# Shaping a minibinder interface against VacJ

The starting design is a 93-residue minibinder that rests against its target, VacJ, mainly through its third and fourth helices. All structures and binding effects here are computed estimates that experiments would have to confirm.

Target sequence: MYFVDRSVAVIKPKEPFLNWLNNVPGNDTDLTLDSLRADCTVILLPEFTDPEEGVSRIDDMADQLFKIELASWYEDEALWPTDRSLKAFWEWFDVEIHSTVLDSVDEDIHNYPAAEL

Starting binder sequence: ETLAEYGRRRAAEALAPLAERHPEVVEEVLEILDDGVEELIDKGTVNMQEVWERLREAAAGIGPEDAQELLQKALIEFKIIRKRVRKERQKQQ

Here is the predicted structure of the unmutated complex.
Amino acid sequence: MYFVDRSVAVIKPKEPFLNWLNNVPGNDTDLTLDSLRADCTVILLPEFTDPEEGVSRIDDMADQLFKIELASWYEDEALWPTDRSLKAFWEWFDVEIHSTVLDSVDEDIHNYPAAEL
Amino acid sequence: ETLAEYGRRRAAEALAPLAERHPEVVEEVLEILDDGVEELIDKGTVNMQEVWERLREAAAGIGPEDAQELLQKALIEFKIIRKRVRKERQKQQ
């Protein structure tokens, strides 16, 4: 087991995200919150000891995270909510922040650029 | 295991309870998802509203509760494989 110089945030959708998804025109599926949370996105953050640093980093990337989560369902931006303010981000997501990450692999992590979408 | 095999295996496992009641509909749904995954692997994108329409048509003949369960599971599994395919395409660039 290896320590890494990273901390982590888990991006967990809340009821407002679920309500948006279940009300997209042409989508009458009644998805559940548990189904949405079955495979959440995990973000690596620079290592921190104070959770406030983790929150501040999420604040700085909130718009990007919001778009990533919306695009994972519908790439058409016309379908997205218009209010994507920082306040909306924290209303729509429950961000679970953890300071310690262990890597079970004795190799460097390889990074690949994420697509814009 | 290829991405297409992975996606189909996950979807088949999620839909297994429904396959006992609606084996032909579940098979049609799996084919719809396979087509979407193939397009996604080949082109890097897929029309989600078109996938949704095909799934609704496949489920039109079954009861509303089973149709809702089918569509929920199919859409969630398709979202999961879509994220995986996007990641793997980036590794090849």

The binder's fourth helix runs from the target's Thr29–Thr32 loop, past target Ser35, Asp39 and Ser72–Glu75, to target Tyr112 and Pro113. The third helix faces target Asn27, Asp28 and Tyr74, while the preceding loop reaches target Glu75. Every edit is made to the binder, and each variant is built on and compared with the running best, initially this design.

## Along the fourth helix

Binder Gln72 lies against target Leu31 and hydrogen-bonds to target Ser35 and the Thr32 backbone. Does Gln72Glu improve predicted binding over the starting design?

Yes, predicted binding improves, and this variant becomes the running best. Glutamate keeps those contacts, adds a hydrogen bond to the target's Thr32 side chain and fits against its Ser35. A carboxylate accepts hydrogen bonds well, which probably suits these hydroxyl groups.

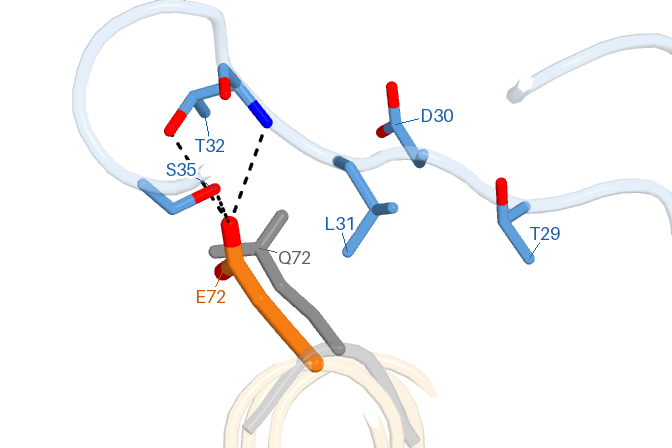
Gln72Glu is shown near target Leu31, Thr32 and Ser35, with the old side chain gray, the new one orange and target residues blue. Each close-up shows one of several predicted models, with close polar atoms joined by dashes; the discussion ignores those that don't recur across predictions.

Near the helix's end, binder Lys91 rests on target Tyr112. Is Lys91Ile predicted to strengthen or weaken binding?

Neither; predicted binding stays about the same, and lysine remains. Isoleucine rests on the same ring, suggesting that either side chain supplies enough hydrocarbon surface.

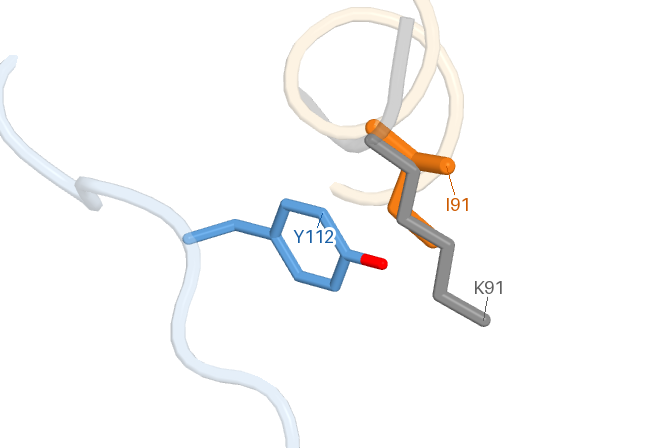
Lys91Ile is shown beside target Tyr112.

Next door, binder Gln90 sits against target Pro113. In which direction does Gln90Asn push modelled binding?

Nowhere; the prediction stays put, and the edit is dropped. The shorter asparagine only grazes target Pro113 and Ala114, so close packing here seems to matter little.

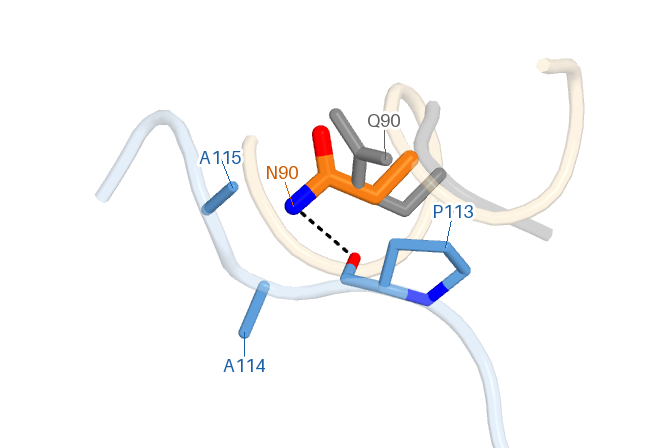
Gln90Asn is shown with target Pro113, Ala114 and Ala115.

## Around the target's Pro25–Asp30 loop

In the running best, Arg56 on the binder's third helix just brushes target Asp28. Does the Arg56Ile version have better predicted binding?

No, predicted binding declines, so arginine stays. Isoleucine does pack against target Asp28, but a nonpolar group is probably a poorer neighbour for this acidic loop than a flexible, positive one.

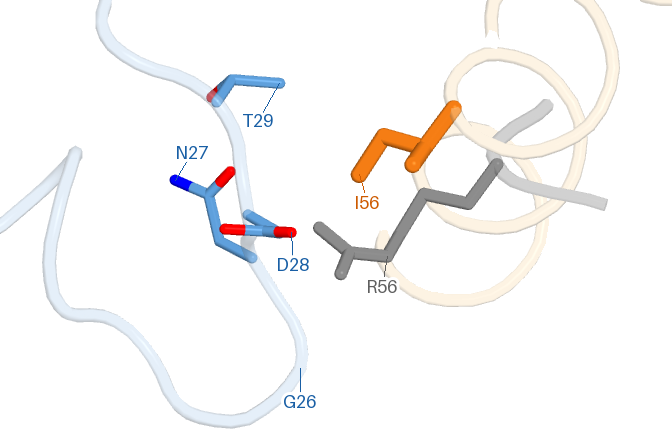
Arg56Ile is shown beside target Gly26, Asn27, Asp28 and Thr29.

Binder Gln68, early in the fourth helix, leans on target Asp30. Is Gln68Asn expected to strengthen or weaken binding?

Neither; computed binding is much the same, and glutamine is retained. Asparagine hydrogen-bonds to the backbone of target Asp30, so an amide of either length appears acceptable.

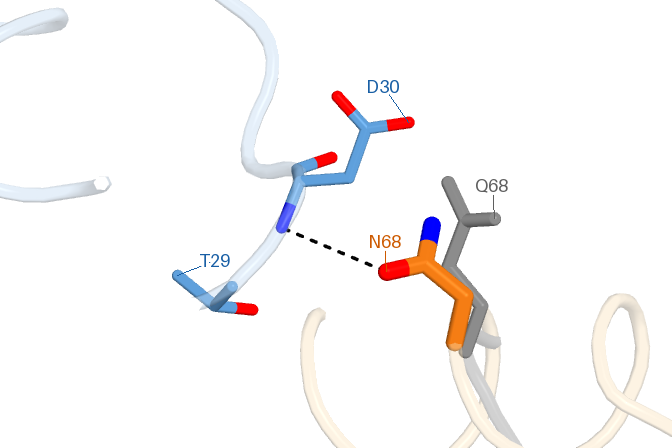
Gln68Asn is shown with target Thr29 and Asp30.

On the third helix, binder Gln49 packs against target Tyr74 and Leu79. Which way does Gln49Asn move predicted binding?

Sharply downward, and the edit is discarded. Asparagine loses target Leu79 and only skims target Pro25 and Tyr74. The amide is unchanged but the chain is one carbon shorter, making lost reach the likely cause.

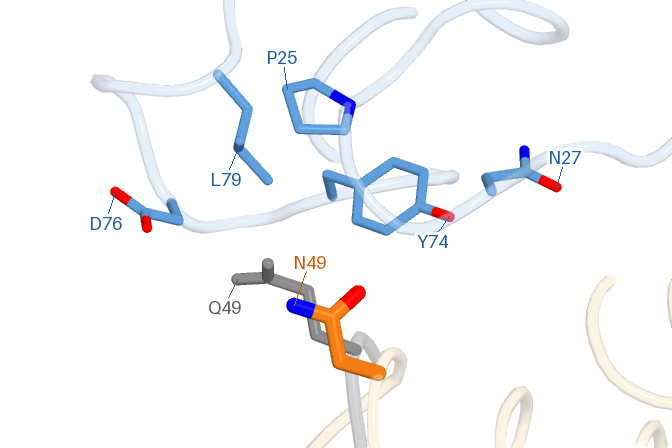
Gln49Asn is shown among target Pro25, Asn27, Tyr74 and Leu79.

## The centre, at target Asp39, Ser72 and Trp73

Midway along the fourth helix, binder Lys79 lies against target Trp73. Compared with the running best, does Lys79His improve computed binding?

Yes, computed binding improves, and the edit is carried forward. Histidine packs against target Ser72 and Trp73, hydrogen-bonding to the serine's backbone and to the tryptophan. Binder Arg82 and Arg86 also gain hydrogen bonds to the target backbone. A compact, polar ring may suit this site because it can pack and hydrogen-bond at once.

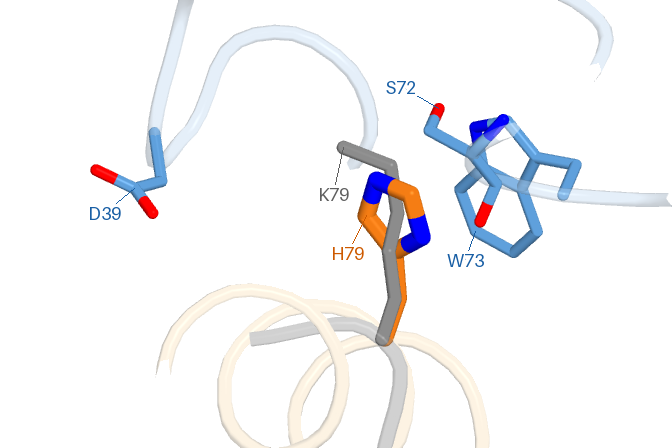
Lys79His is shown with target Asp39, Ser72 and Trp73.

One turn along, binder Lys83 forms a salt bridge with target Asp39 and a hydrogen bond to its backbone. Is Lys83His predicted to strengthen or weaken binding?

It is predicted to weaken it greatly, so lysine stays. No reliable bound arrangement emerges, leaving no new contacts to inspect. Histidine is shorter and mostly uncharged, so it presumably cannot replace lysine's pairing with the aspartate.

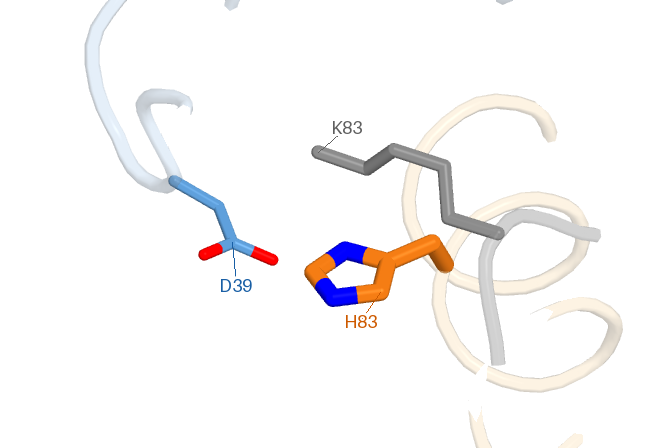
Lys83His is shown near target Asp39.

In which direction does Lys83Glu, which replaces that same partner of target Asp39, push modelled binding?

Steeply downward, and the running best is unchanged. Again the binder cannot be placed with confidence. Repulsion between carboxylates is plausible, but the explanation that fits both replacements is loss of a long, positive side chain.

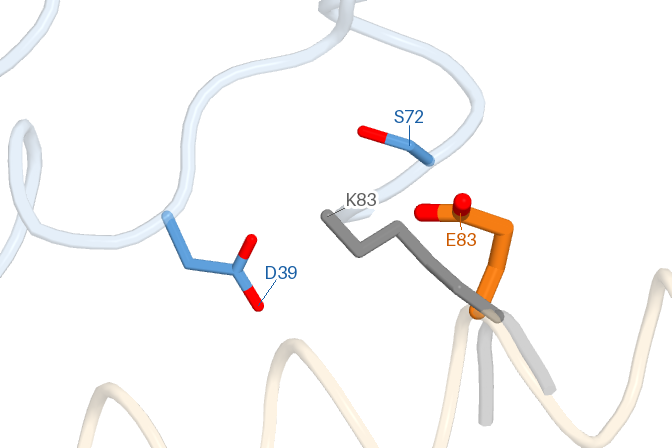
Lys83Glu is shown near target Asp39 and Ser72.

## The edges of the interface

Binder Arg56 now hydrogen-bonds to the backbone of target Gly26, while binder Gln90 lightly contacts target Tyr112, Pro113 and Ala115. Does Arg56Lys + Gln90Ala improve predicted binding?

Yes, the prediction improves, and both edits join the running best. Lysine only grazes target Gly26, and alanine does the same at target Tyr112 and Pro113. Elsewhere, target Glu116 gains a salt bridge from binder Arg89 and a hydrogen bond from binder Gln93, and binder Gln49 meets target Asn27. The benefit may be indirect, and neither edit can be credited alone.

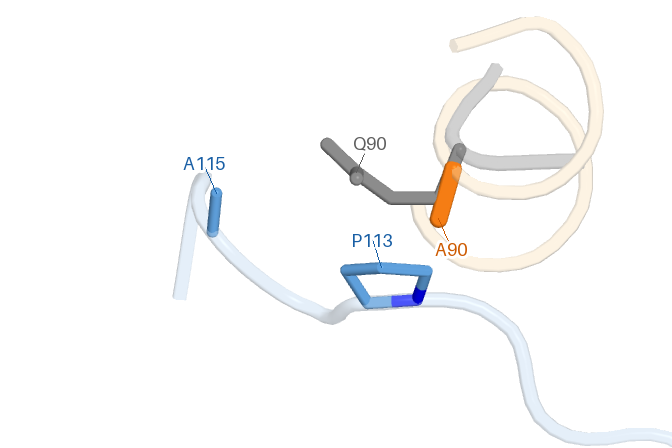
Gln90Ala is shown with target Pro113 and Ala115.

Binder Glu53, on the third helix, has no lasting contact with the target. Is Glu53Arg expected to strengthen or weaken binding?

Neither; predicted binding is on a par, and glutamate stays. Arginine finds no steady partner either, suggesting that positive charge alone does little, even against an acidic target.

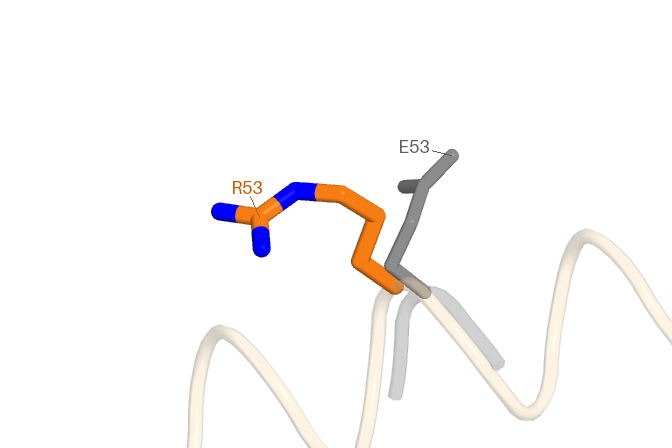
Glu53Arg is shown with no target residue close enough to draw.

## The central patch and neighbouring target Glu75

Binder His79 nestles against target Ser72 and Trp73 and hydrogen-bonds to the serine's backbone. Which way does the reversal His79Lys push computed binding?

Downward, so histidine is kept. Lysine retains only the packing on target Trp73, and binder Leu75 loses touch with target Thr29 and Leu31. New contacts from binder Lys56 and Arg82 apparently do not compensate, supporting the idea that the polar ring fits better.

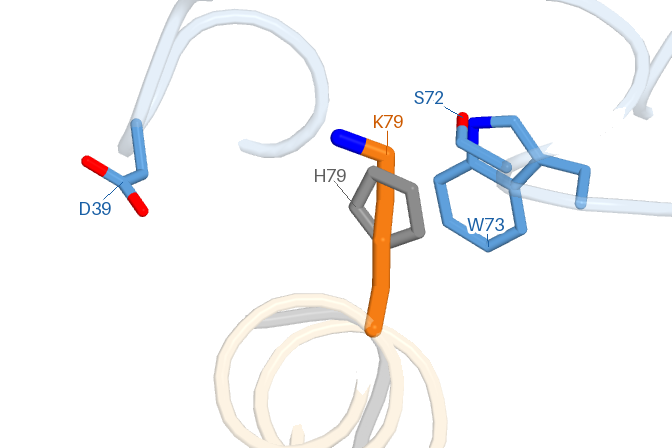
His79Lys is shown with target Asp39, Ser72 and Trp73.

The adjacent binder Ile80 presses against target Asp39. Does Ile80Asn improve on the running best's predicted binding?

No, predicted binding declines, and isoleucine remains. Asparagine scarcely reaches target Asp39, and binder Lys83 loses its salt bridge to that residue. Isoleucine's nonpolar bulk may help position or shield the charged pair.

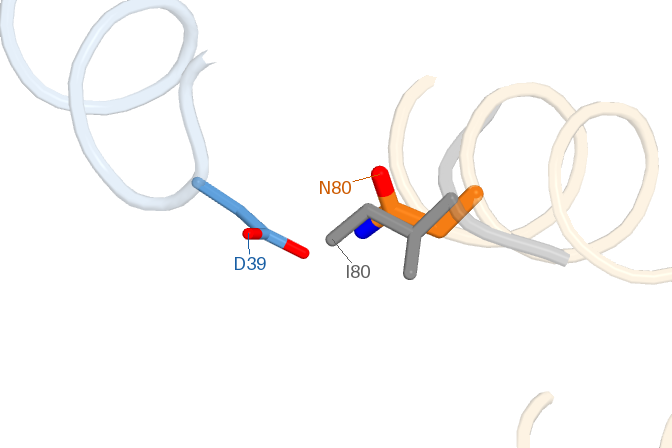
Ile80Asn is shown beside target Asp39.

From the loop before the third helix, binder Thr45 hydrogen-bonds to target Glu75. Is Thr45Lys predicted to strengthen or weaken binding?

It is predicted to weaken it, and the edit is set aside. Despite its complementary charge, lysine makes no stable target contact. Threonine's short side chain probably holds its hydroxyl where the glutamate can use it.

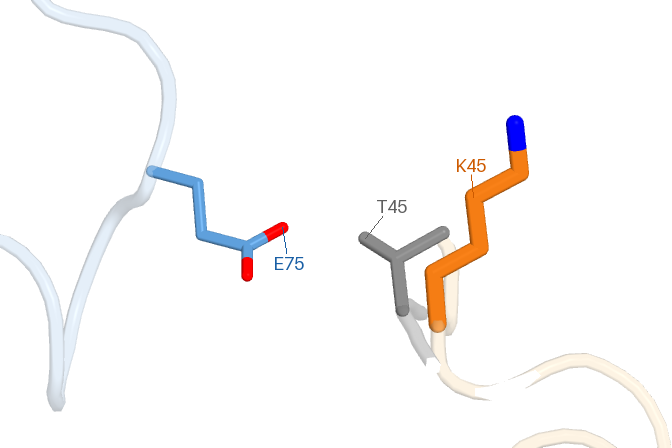
Thr45Lys is shown beside target Glu75.

## The target's flanking loops

Late in the fourth helix, binder Arg89 forms a salt bridge with target Glu116. In which direction does Arg89Lys push modelled binding?

Nowhere much, so arginine stays. Lysine has no steady partner, and binder Gln93 also loses its hydrogen bond to target Glu116. These peripheral contacts therefore seem dispensable.

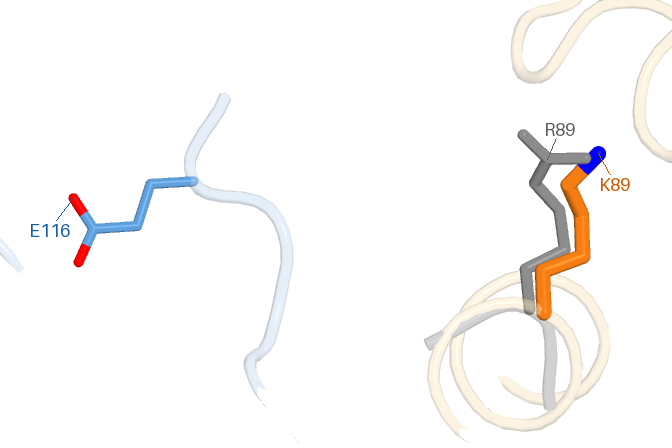
Arg89Lys is shown near target Glu116.

On the third helix, binder Trp52 spreads across target Asn27, Asp28 and Thr29. Does Trp52Val improve predicted binding over the running best?

Yes, predicted binding improves, and the edit is kept. Valine touches only target Asn27, but binder Met48 now reaches target Trp73, binder Gln49 reaches target Leu79, and binder Lys56 hydrogen-bonds to the backbone of target Asp28. Binder Ile76 loses target Leu31, and binder His79 loses its bond to the target's Ser72 backbone. On balance, removing the bulky ring may let the third helix settle more closely.

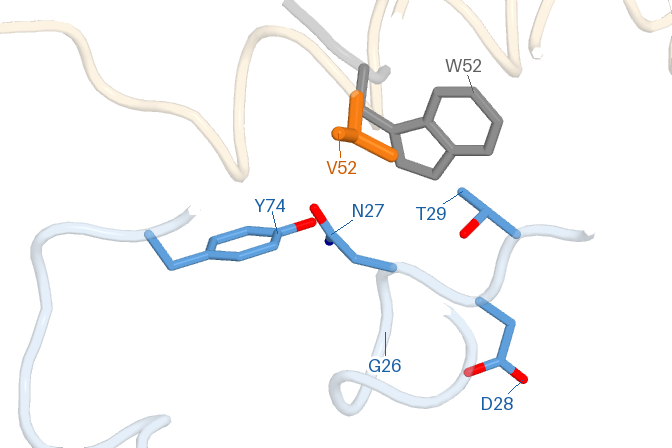
Trp52Val is shown with target Asn27, Asp28, Thr29 and Tyr74.

## The whole interface

The overall best design carries Trp52Val + Arg56Lys + Gln72Glu + Lys79His + Gln90Ala. It is predicted to bind far better than the start, and its interface is modelled with confidence.

Final binder sequence: ETLAEYGRRRAAEALAPLAERHPEVVEEVLEILDDGVEELIDKGTVNMQEVVERLKEAAAGIGPEDAQELLEKALIEFHIIRKRVRKERAKQQ

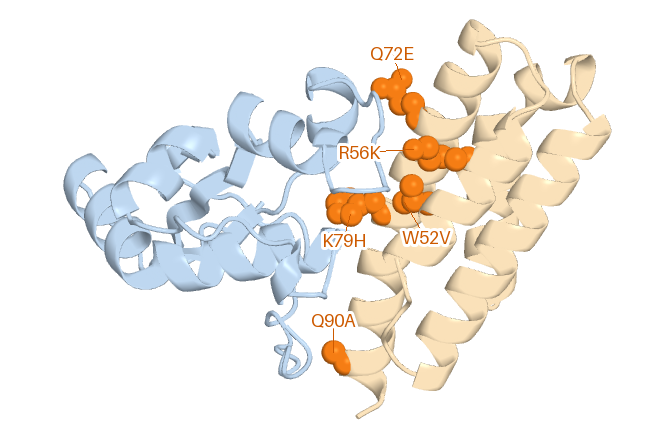
The final complex is shown with the target pale blue, the binder pale orange and side chains that differ from the start as orange spheres.

Against VacJ, the predictions favor a fourth helix with well-placed polar groups. Binder position 72 does well with a carboxylate facing target Thr32 and Ser35, and position 79 with histidine against target Ser72 and Trp73. At target Asp39, they favor a long, positive lysine at binder position 83, supported by nonpolar isoleucine at 80.

On the binder's third helix and the loop before it, they favor threonine's hydroxyl at 45 for target Glu75, glutamine's reach at 49 for target Tyr74 and Leu79, compact valine at 52, and a flexible, positive residue at 56 beside target Asp28.

The predictions argue most strongly against shortening binder Gln49 or replacing binder Lys83 with histidine or glutamate. They also disfavor lysine at binder positions 45 and 79, isoleucine at 56 and asparagine at 80. The single edits tried at binder positions 53, 68, 89, 90 and 91 make little predicted difference.